The target is a DUF134 domain-containing protein from Archaea (possibly one domain of it): MRRRRRGRRGRLPIQPKIREEPETKKLVPEPIQDETVILLEAAEFEAMRLVDFEGMYQEEAGGQMGVSRGTIWRLLQSGRIKVIKSILEGRPLLLKSDE
The starting design is a 78-residue minibinder: MSDDDEATVIITYKDGVLTVSTRGDVNPRDAAALYASSFRAIMDHIKDELDDDTIRMKEAAFRVNLRNFLEALEEAAS

Co-folded model of the target and the binder:
Amino acid sequence: MRRRRRGRRGRLPIQPKIREEPETKKLVPEPIQDETVILLEAAEFEAMRLVDFEGMYQEEAGGQMGVSRGTIWRLLQSGRIKVIKSILEGRPLLLKSDE
Amino acid sequence: MSDDDEATVIITYKDGVLTVSTRGDVNPRDAAALYASSFRAIMDHIKDELDDDTIRMKEAAFRVNLRNFLEALEEAAS
């Protein structure tokens, strides 16, 4: 039975814990070839920040965000695909604020 | 904040080289995180075409470049 539950009660799995809202608003490929923006979700950016920048293992990042390792994996895959599309398609990537 | 002051990380990937610059008052750690994510996304995109030694070399170079990028941004923000 595959369930996305934290080990302890706290937050439901649909709201990852995000402690810092990014102040940097966008990643821009040079040159821009298509003005249609790509939206990077706050959870996607946070997962990438923890794993790709901070160097955390995915389980460790999951603990910080209050989600499973599998959720971190999916956030990384989704976020990284958006980044590569931005670079290859020449489209701005906007960092969406968590609301 | 206004769009004219919007912090921006600029990425170029050309001839196998990923370069980065910034515009506006970026948060150094956020900018570094975007750079790191860009490197990882590129590596995921091309890794099947690379041998292990090339991958290790690119990752080692990236670590140096990331440190230098972050240090330059933190110096500018101080």
């Amino acid at each position: 039975m595959r369930r996305r539950r934290r080990g302890r009660r706290g937050r439901l799995p649909i709201q990852p814990k995000i402690r810092e809202e990014p102040e940097t608003k966008k990643l821009v490929p040079e040159p821009i070839q298509d003005e249609t923006v790509i939206l990077l979700e706050a959870a996607e950016f946070e997962a990438m920040r923890l794993v790709d920048f901070e160097g955390m293992y995915q389980e460790e990042a999951g603990g910080q965000m209050g989600v499973s390792r599998g959720t971190i994996w999916r956030l990384l895959q989704s976020g990284r695909i958006k980044v590569i599309k931005s670079i290859l398609e020449g489209r701005p990537l906007l960092l969406k604020s968590d609301e | 904040m206004s769009d004219d002051d919007e912090a921006t990380v600029i990425i170029t990937y050309k001839d196998g080289v990923l370069t980065v610059s910034t515009r506006g008052d970026v948060n150094p750690r956020d900018a570094a995180a975007l750079y790191a994510s860009s490197f990882r996304a590129i590596m995921d995109h091309i890794k099947d075409e690379l041998d292990d030694d090339t991958i290790r070399m690119k990752e080692a170079a990236f670590r140096v470049n990331l440190r230098n990028f972050l240090e330059a941004l933190e110096e500018a923000a101080s």
Everything below, structures and outcomes alike, comes from computation; nobody has measured these affinities.

Trial 1 put alanine 36 to isoleucine into the starting design. As a result of this mutation, affinity toward the target is predicted to be lost, by a wide margin. Ala36 sits on the binder's first helix, where it rested against the target's Phe53. With isoleucine the model no longer settled on a reliable pose, so there are no new contacts to compare. My inference is that the bulkier side chain didn't fit where alanine had. The starting design stayed the current lead.

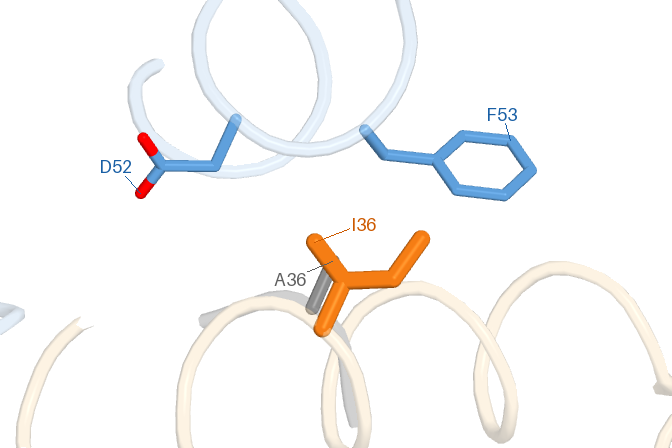
Close-up of alanine 36 to isoleucine, with the old side chain in gray, the new one in orange, and the target's Asp52 and Phe53 in blue. Only one of the repeated predictions is pictured each time, with dashes for its possible hydrogen bonds; only those that persist from model to model count as bonds in the text.

Trial 2 was arginine 29 to valine. That variant looks like a much worse binder than the current lead, going by the prediction. Arg29, on the first helix, lay against the target's Phe53 and formed a salt bridge with its Glu54. The variant's pose was too uncertain to read contacts from, but valine has no charge to offer Glu54, which probably contributed. The lead was unchanged.

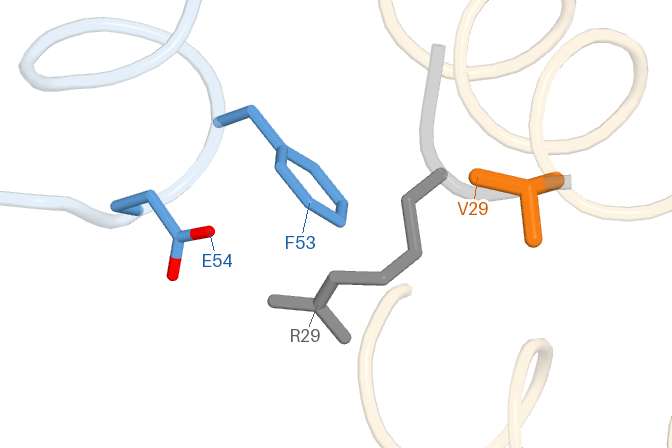
Close-up of arginine 29 to valine, with the variant laid onto the earlier design's pose, beside the target's Phe53 and Glu54.

Trial 3 was valine 9 to serine. The variant is predicted to bind the target far worse. Residue 9 is on the binder's first strand, which pairs with the target's strand. Its backbone hydrogen bonds with the target's Lys26 and Val28 survived the swap, but the side chain's packing on the target's Leu27 did not. Serine is smaller and more polar, so lost hydrophobic contact is the likely reason. A new contact between the binder's Asp30 and the target's Lys25 evidently didn't compensate. The mutation was not kept.

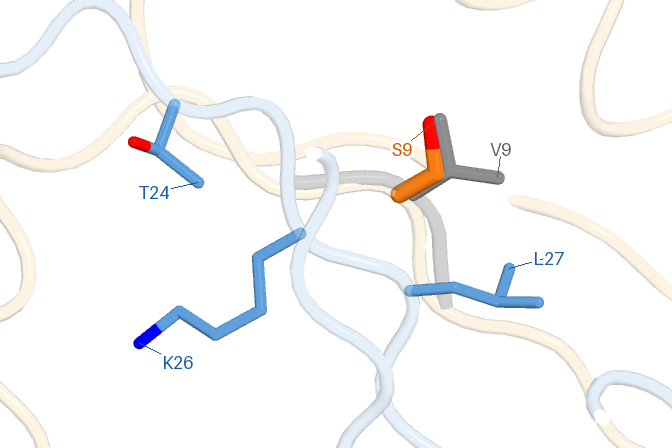
Close-up of valine 9 to serine, with the target's Thr24, Lys26 and Leu27.

Trial 4 combined three first-helix mutations: arginine 29 to glutamate, aspartate 30 to tyrosine and alanine 33 to tryptophan. If the binder is edited this way, it is predicted to bind the target much less strongly. Before, Arg29 had its salt bridge with the target's Glu54, Asp30 touched the target's Pro22 and Phe45 and used its side chain to hydrogen-bond the backbone of Glu23, and Ala33 nestled among the target's Phe45, Arg49 and Phe53. Afterward none of the three had a dependable pose. Glutamate facing Glu54 would put like charges together, a plausible part of the problem, but the trial can't divide the blame. The lead stayed put.

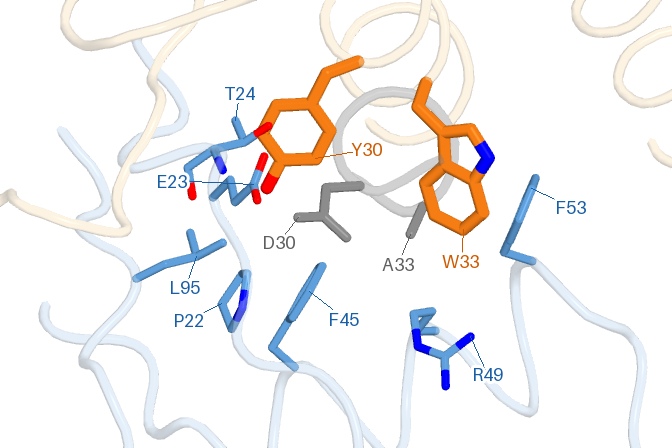
Close-up of aspartate 30 to tyrosine and alanine 33 to tryptophan, with the variant laid onto the earlier design's pose, near the target's Pro22, Glu23, Thr24, Phe45, Arg49, Phe53 and Leu95.

Trial 5 was serine 37 to isoleucine. If the binder takes on this mutation, its engagement with the target will likely be enhanced. Ser37, on the first helix, had touched only the target's Met48. Isoleucine kept that contact and added the target's Phe45 and Val83. Those neighbors are all hydrophobic, so a larger greasy side chain probably suits them better than a small polar one. This variant became the current lead, and Ile37 was carried forward.

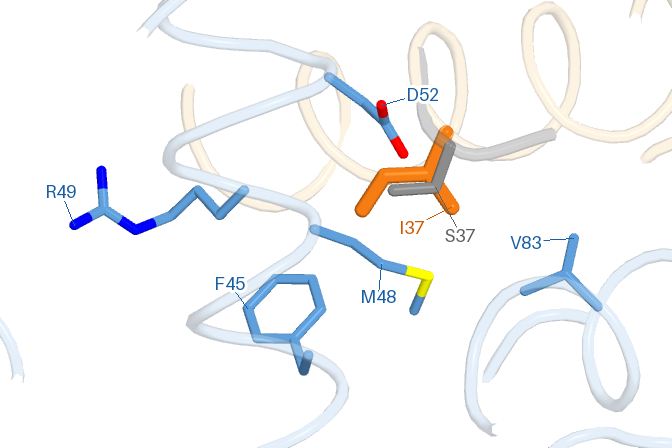
Close-up of serine 37 to isoleucine, with the target's Phe45, Met48, Arg49, Asp52 and Val83.

Trial 6, on the new lead, was isoleucine 10 to glutamine. As a result of this mutation, predicted affinity toward the target is neither gained nor lost. Residue 10 is on the first strand, against the target's Glu30. Glutamine kept that contact and added a hydrogen bond to Glu30. Perhaps the polar gain was offset by the loss of a hydrophobic side chain. Isoleucine stayed.

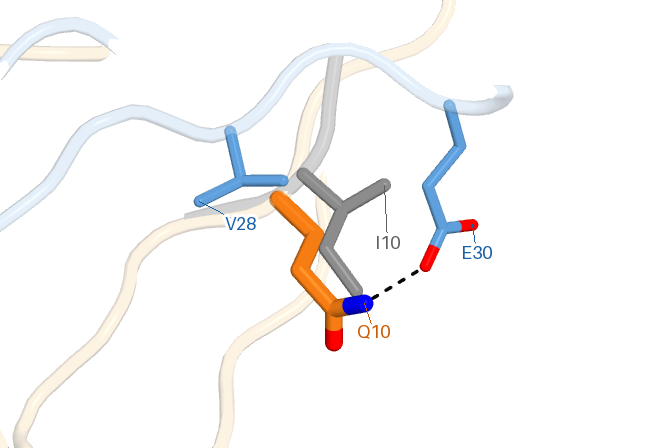
Close-up of isoleucine 10 to glutamine, with the target's Val28 and Glu30.

Trial 7 was leucine 66 to alanine. The variant looks like a far worse binder than the current lead, according to the model. Leu66 is on the binder's second helix and rests on the target's Phe53. Alanine still touched Phe53, and the binder's Arg67 even picked up a salt bridge with the target's Glu54. Alanine is much smaller, though, so it likely covers less of that aromatic ring. Leucine was retained.

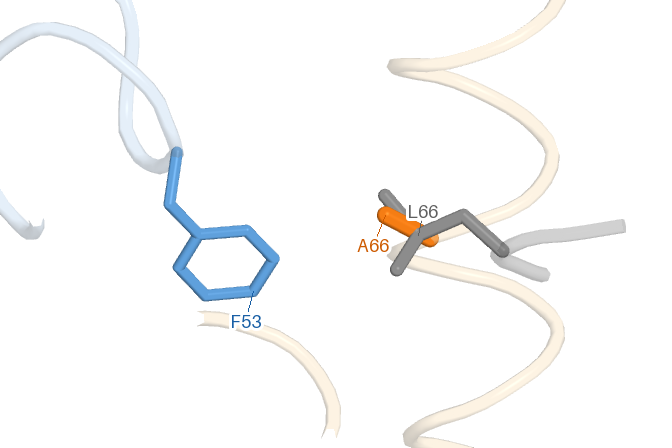
Close-up of leucine 66 to alanine, with the target's Phe53.

Trial 8 combined aspartate 25 to proline, isoleucine 37 back to serine, and serine 38 to alanine. The variant is predicted to bind the target far worse. In the loop before the first helix, Asp25's contact with the target's Pro22 thinned to a graze. Ser37 was left with only the target's Met48, giving up Phe45 and Val83. Residue 38, which had lightly brushed the target's Leu27, Val83 and Ile87, no longer reached Leu27. The shrunken hydrophobic contact at 37 fits the result, but the three changes weren't separated. The lead kept Ile37.

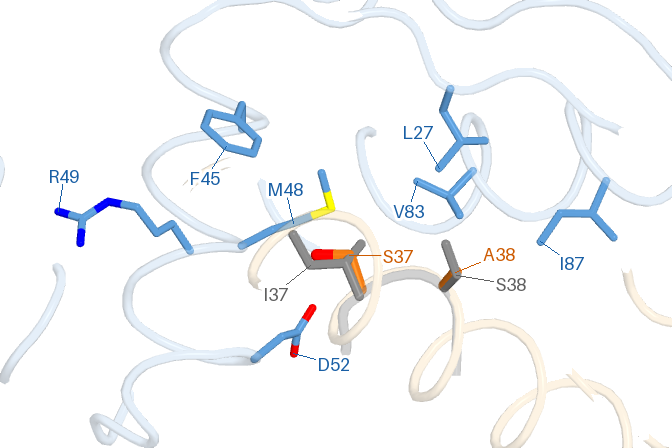
Close-up of isoleucine 37 to serine and serine 38 to alanine, with the target's Leu27, Phe45, Met48, Arg49, Asp52, Val83 and Ile87.

Trial 9 was valine 9 to phenylalanine. If the binder is edited by this mutation, it is expected to bind the target much less strongly. Phenylalanine kept the backbone hydrogen bonds with the target's Lys26 and Val28, stayed against Leu27 and added contact with Lys25. Elsewhere, the binder's Ile37 lost its contact with the target's Val83. The larger ring may have shifted the binder slightly, at the helix's expense. Valine 9 remained.

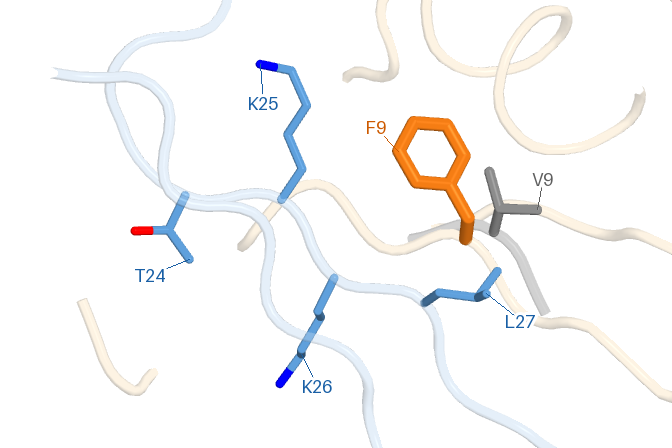
Close-up of valine 9 to phenylalanine, with the target's Thr24, Lys25, Lys26 and Leu27.

Trial 10 was arginine 29 to isoleucine. If the binder takes on this mutation, its engagement with the target will likely be badly impaired. In the current lead, Arg29 formed a salt bridge with the target's Glu54. Isoleucine can't, and it only skimmed the target's Phe53, while the binder's Leu66 lost its own contact with that ring. The missing charge pair is the simplest explanation, and it fits the valine result as well. Arginine stayed.

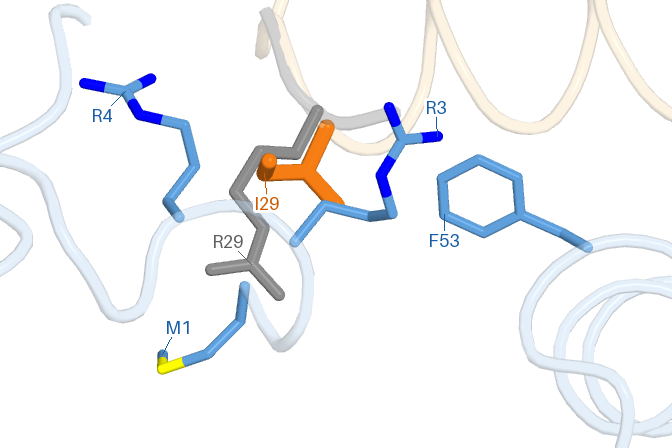
Close-up of arginine 29 to isoleucine, with the old binder laid onto the new pose, near the target's Met1, Arg3, Arg4 and Phe53.

Trial 11 was aspartate 25 to tyrosine. As a result of this mutation, affinity toward the target is predicted to be neither gained nor lost. Asp25 had sat against the target's Pro22; Tyr25 instead made faint contact with the target's Glu23. One small contact gave way to another, which suggests this loop position carries little of the binding. The current lead kept aspartate.

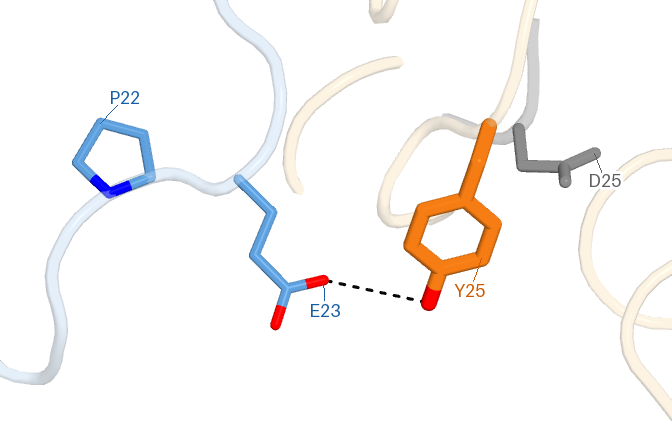
Close-up of aspartate 25 to tyrosine, with the target's Pro22 and Glu23.

Trial 12 was arginine 40 to aspartate. The variant looks like a much worse binder than the current lead in the predictions. Arg40, on the first helix, lies against the target's Asp52. The model couldn't place the variant with confidence, but an aspartate here would bring a negative charge toward another one, and repulsion is a reasonable guess. The mutation was dropped.

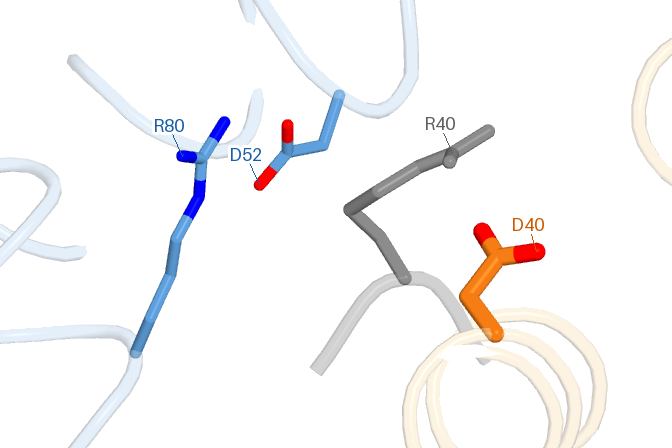
Close-up of arginine 40 to aspartate, with the variant laid onto the earlier design's pose, beside the target's Asp52 and Arg80.

Trial 13 combined serine 2 to tyrosine, alanine 32 to methionine and alanine 33 to tyrosine. The variant is predicted to bind the target far worse. Ser2, near the binder's start, had no lasting target contact. Ala32 touched the target's Phe53, and Ala33 sat among Phe45, Arg49 and Phe53. No trustworthy pose emerged for the new side chains. Two larger residues on a closely packed helix face may have been too much bulk, though the trial doesn't show which change mattered. The lead was unaltered.

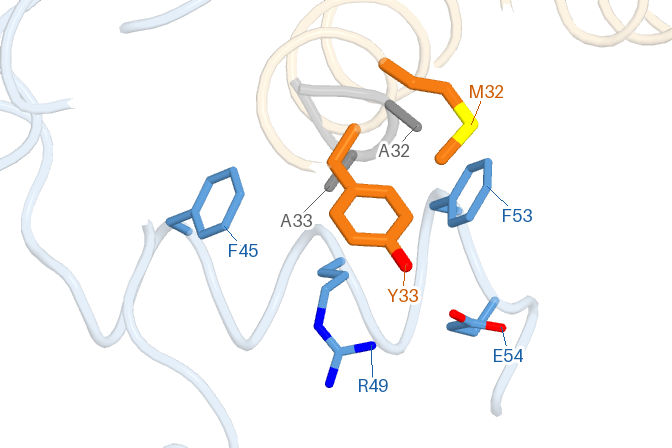
Close-up of alanine 33 to tyrosine and alanine 32 to methionine, with the target's Phe45, Arg49, Phe53 and Glu54.

Trial 14 combined serine 38 to alanine, isoleucine 42 to valine and histidine 45 to tyrosine, all on the first helix. If the binder is edited this way, it is predicted to bind the target just as strongly. Ala38 lost a light touch on the target's Leu27. Val42 only grazed the target's Ile84 and Ile87, where isoleucine had packed on Ile87. Tyr45 kept histidine's contacts with Ile84 and Leu88, perhaps because both side chains are aromatic. The current lead was kept.

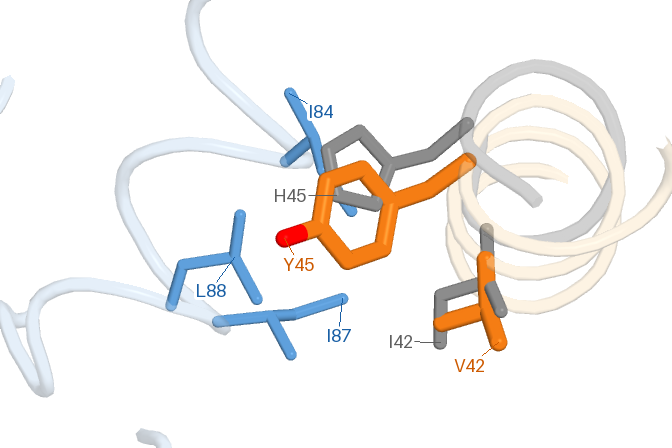
Close-up of histidine 45 to tyrosine and isoleucine 42 to valine, with the target's Ile84, Ile87 and Leu88.

Trial 15 combined serine 2 to glutamate, alanine 36 to tyrosine and histidine 45 to aspartate. If the binder takes on these mutations, its engagement with the target will likely be severely impaired. Glu2 made no lasting contact, as before. Tyr36 held the target's Phe53 and added Asp52, yet the binder's Leu66 lost Phe53. Asp45 merely skimmed the target's Leu88 and lost Ile84. A charged residue suits that hydrophobic patch poorly, which may be part of the story, but the changes came as a set. None was adopted.

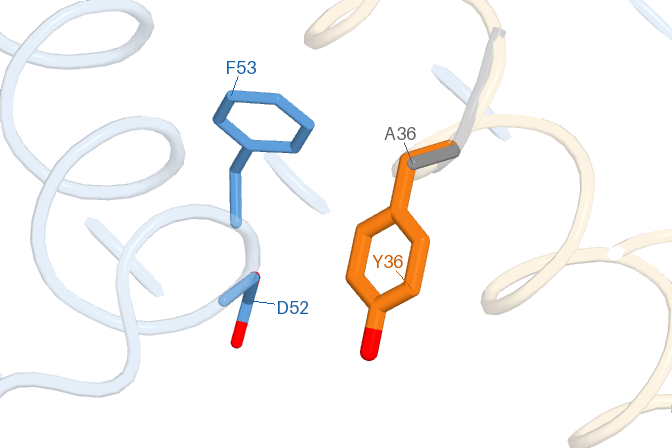
Close-up of alanine 36 to tyrosine, with the old binder laid onto the new pose, beside the target's Asp52 and Phe53.

Trial 16 was arginine 40 to lysine. As a result of this mutation, predicted affinity toward the target is neither gained nor lost. Lysine stayed against the target's Asp52, though it also sat close to the like-charged Arg80. Keeping a positive charge near Asp52 probably explains why this swap was tolerated. Arginine remained in the lead.

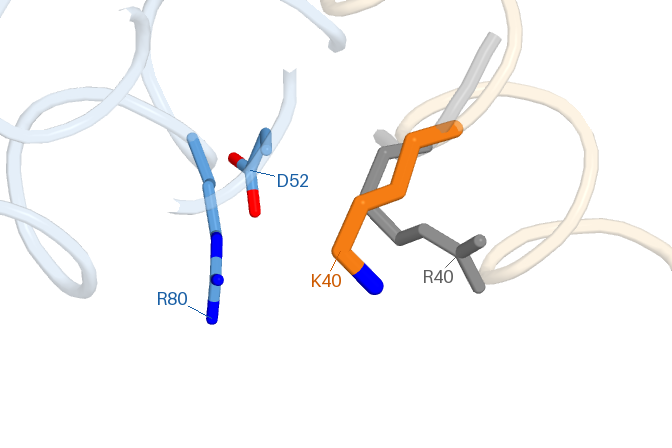
Close-up of arginine 40 to lysine, with the target's Asp52 and Arg80.

Trial 17 combined alanine 7 to glycine, aspartate 30 to asparagine and isoleucine 42 to threonine. The variant looks like a better binder than the current lead, again by prediction. Gly7, in the loop before the first strand, had backbone hydrogen bonds with the target's Lys25 and Lys26, where Ala7 had one only with Lys25. Asn30 packed on the target's Phe45, which Asp30 had only brushed along with Thr24. Thr42 kept the contact with Ile87. The firmer contacts at 7 and 30 may have helped, but no single change can claim the credit. All three were carried into the new lead.

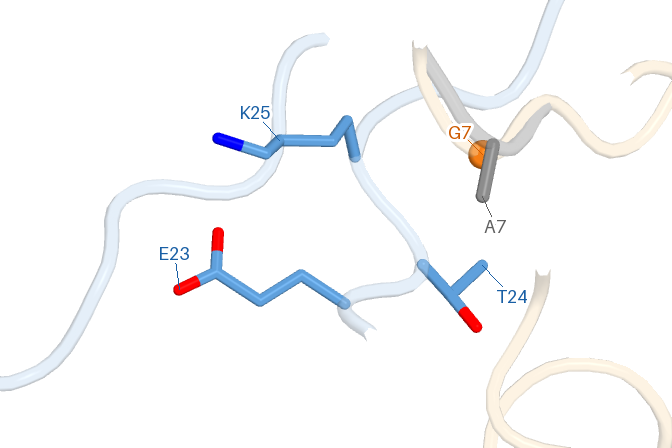
Close-up of alanine 7 to glycine, with the target's Glu23, Thr24 and Lys25.

Trial 18 was serine 38 to alanine, this time alone. The variant is predicted to bind the target worse. Ser38 had lightly touched the target's Leu27, Val83 and Ile87, and alanine lost only the Leu27 touch. That is a thin explanation for the drop, especially as the same swap sat harmlessly within trial 14's trio on the earlier lead. Serine stayed.

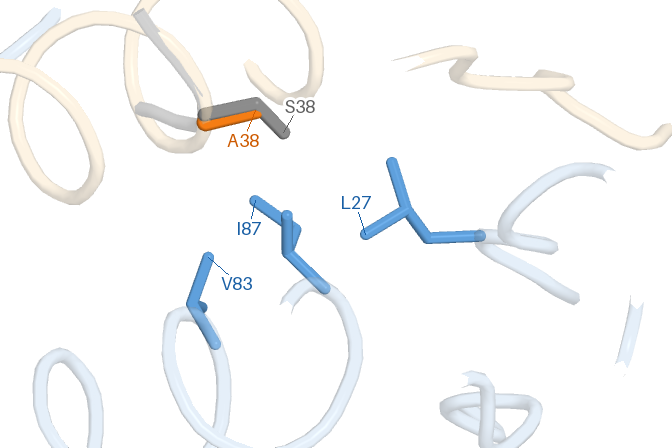
Close-up of serine 38 to alanine, with the target's Leu27, Val83 and Ile87.

Trial 19 combined valine 20 to proline, asparagine 30 back to aspartate, and lysine 58 to leucine. If the binder is edited this way, it is predicted to bind the target less strongly. Residue 20, on the second strand, and residue 58, on the second helix, had no steady target contact before or after. Asp30 still packed on the target's Phe45. Elsewhere, the binder's Leu18 gained the target's Ile87, but Thr42 lost that residue and Leu66 lost Phe53. Those two losses fit the weaker prediction, though they can't be traced to one mutation. The lead from trial 17 stood.

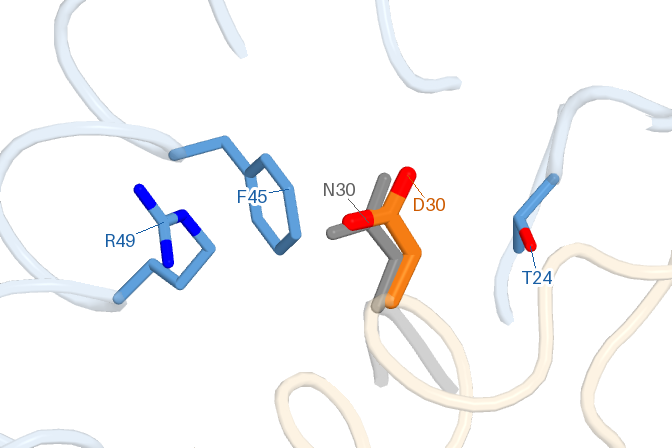
Close-up of asparagine 30 to aspartate, with the target's Thr24, Phe45 and Arg49.

That makes the trial 17 variant the best of the run, predicted to bind far better than the starting design. It carries serine 37 to isoleucine, alanine 7 to glycine, aspartate 30 to asparagine and isoleucine 42 to threonine: MSDDDEGTVIITYKDGVLTVSTRGDVNPRNAAALYAISFRATMDHIKDELDDDTIRMKEAAFRVNLRNFLEALEEAAS

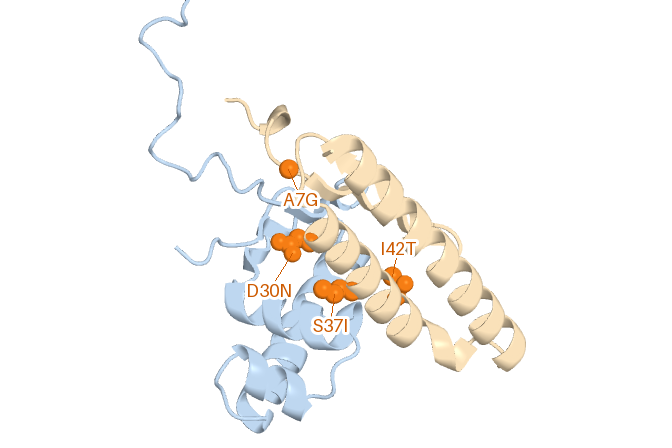
The whole final complex, with the target in pale blue, the binder in pale orange, and the side chains that differ from the start as orange spheres.

So what does this target seem to want? The predictions favor a strand that pairs with the target's 26–30 stretch through its backbone, plus a helix whose face combines small residues, hydrophobic ones and well-placed positive charges. On the strand, position 9 favors valine: serine and phenylalanine both fared far worse despite keeping the backbone hydrogen bonds, so pairing alone isn't enough. Position 10 is more forgiving, with isoleucine and glutamine about equal.

On the helix, keep arginine at 29 to meet the target's Glu54; valine and isoleucine each failed badly in prediction. Keep a positive charge at 40 near Asp52, where lysine matched arginine and aspartate did much worse. Around Phe53, position 36 favors alanine over isoleucine, and staying small at 32 and 33 looks prudent, although larger residues there were tried only in combinations. Leucine at 66 matters too, since alanine touched the same ring and still fell far behind.

Position 37 favors a hydrophobic side chain that reaches Phe45, Met48 and Val83. At 45, an aromatic residue looks safer than aspartate against Ile84 and Leu88, with the caveat that both replacements came alongside other changes. Serine at 38 is the cautious choice, given its mixed record. Glycine 7, asparagine 30 and threonine 42 are worth keeping as a set, because their separate contributions remain unknown. Above all, avoid placing negative charges opposite Glu54 or Asp52, and avoid adding bulk where the helix sits close to Phe53.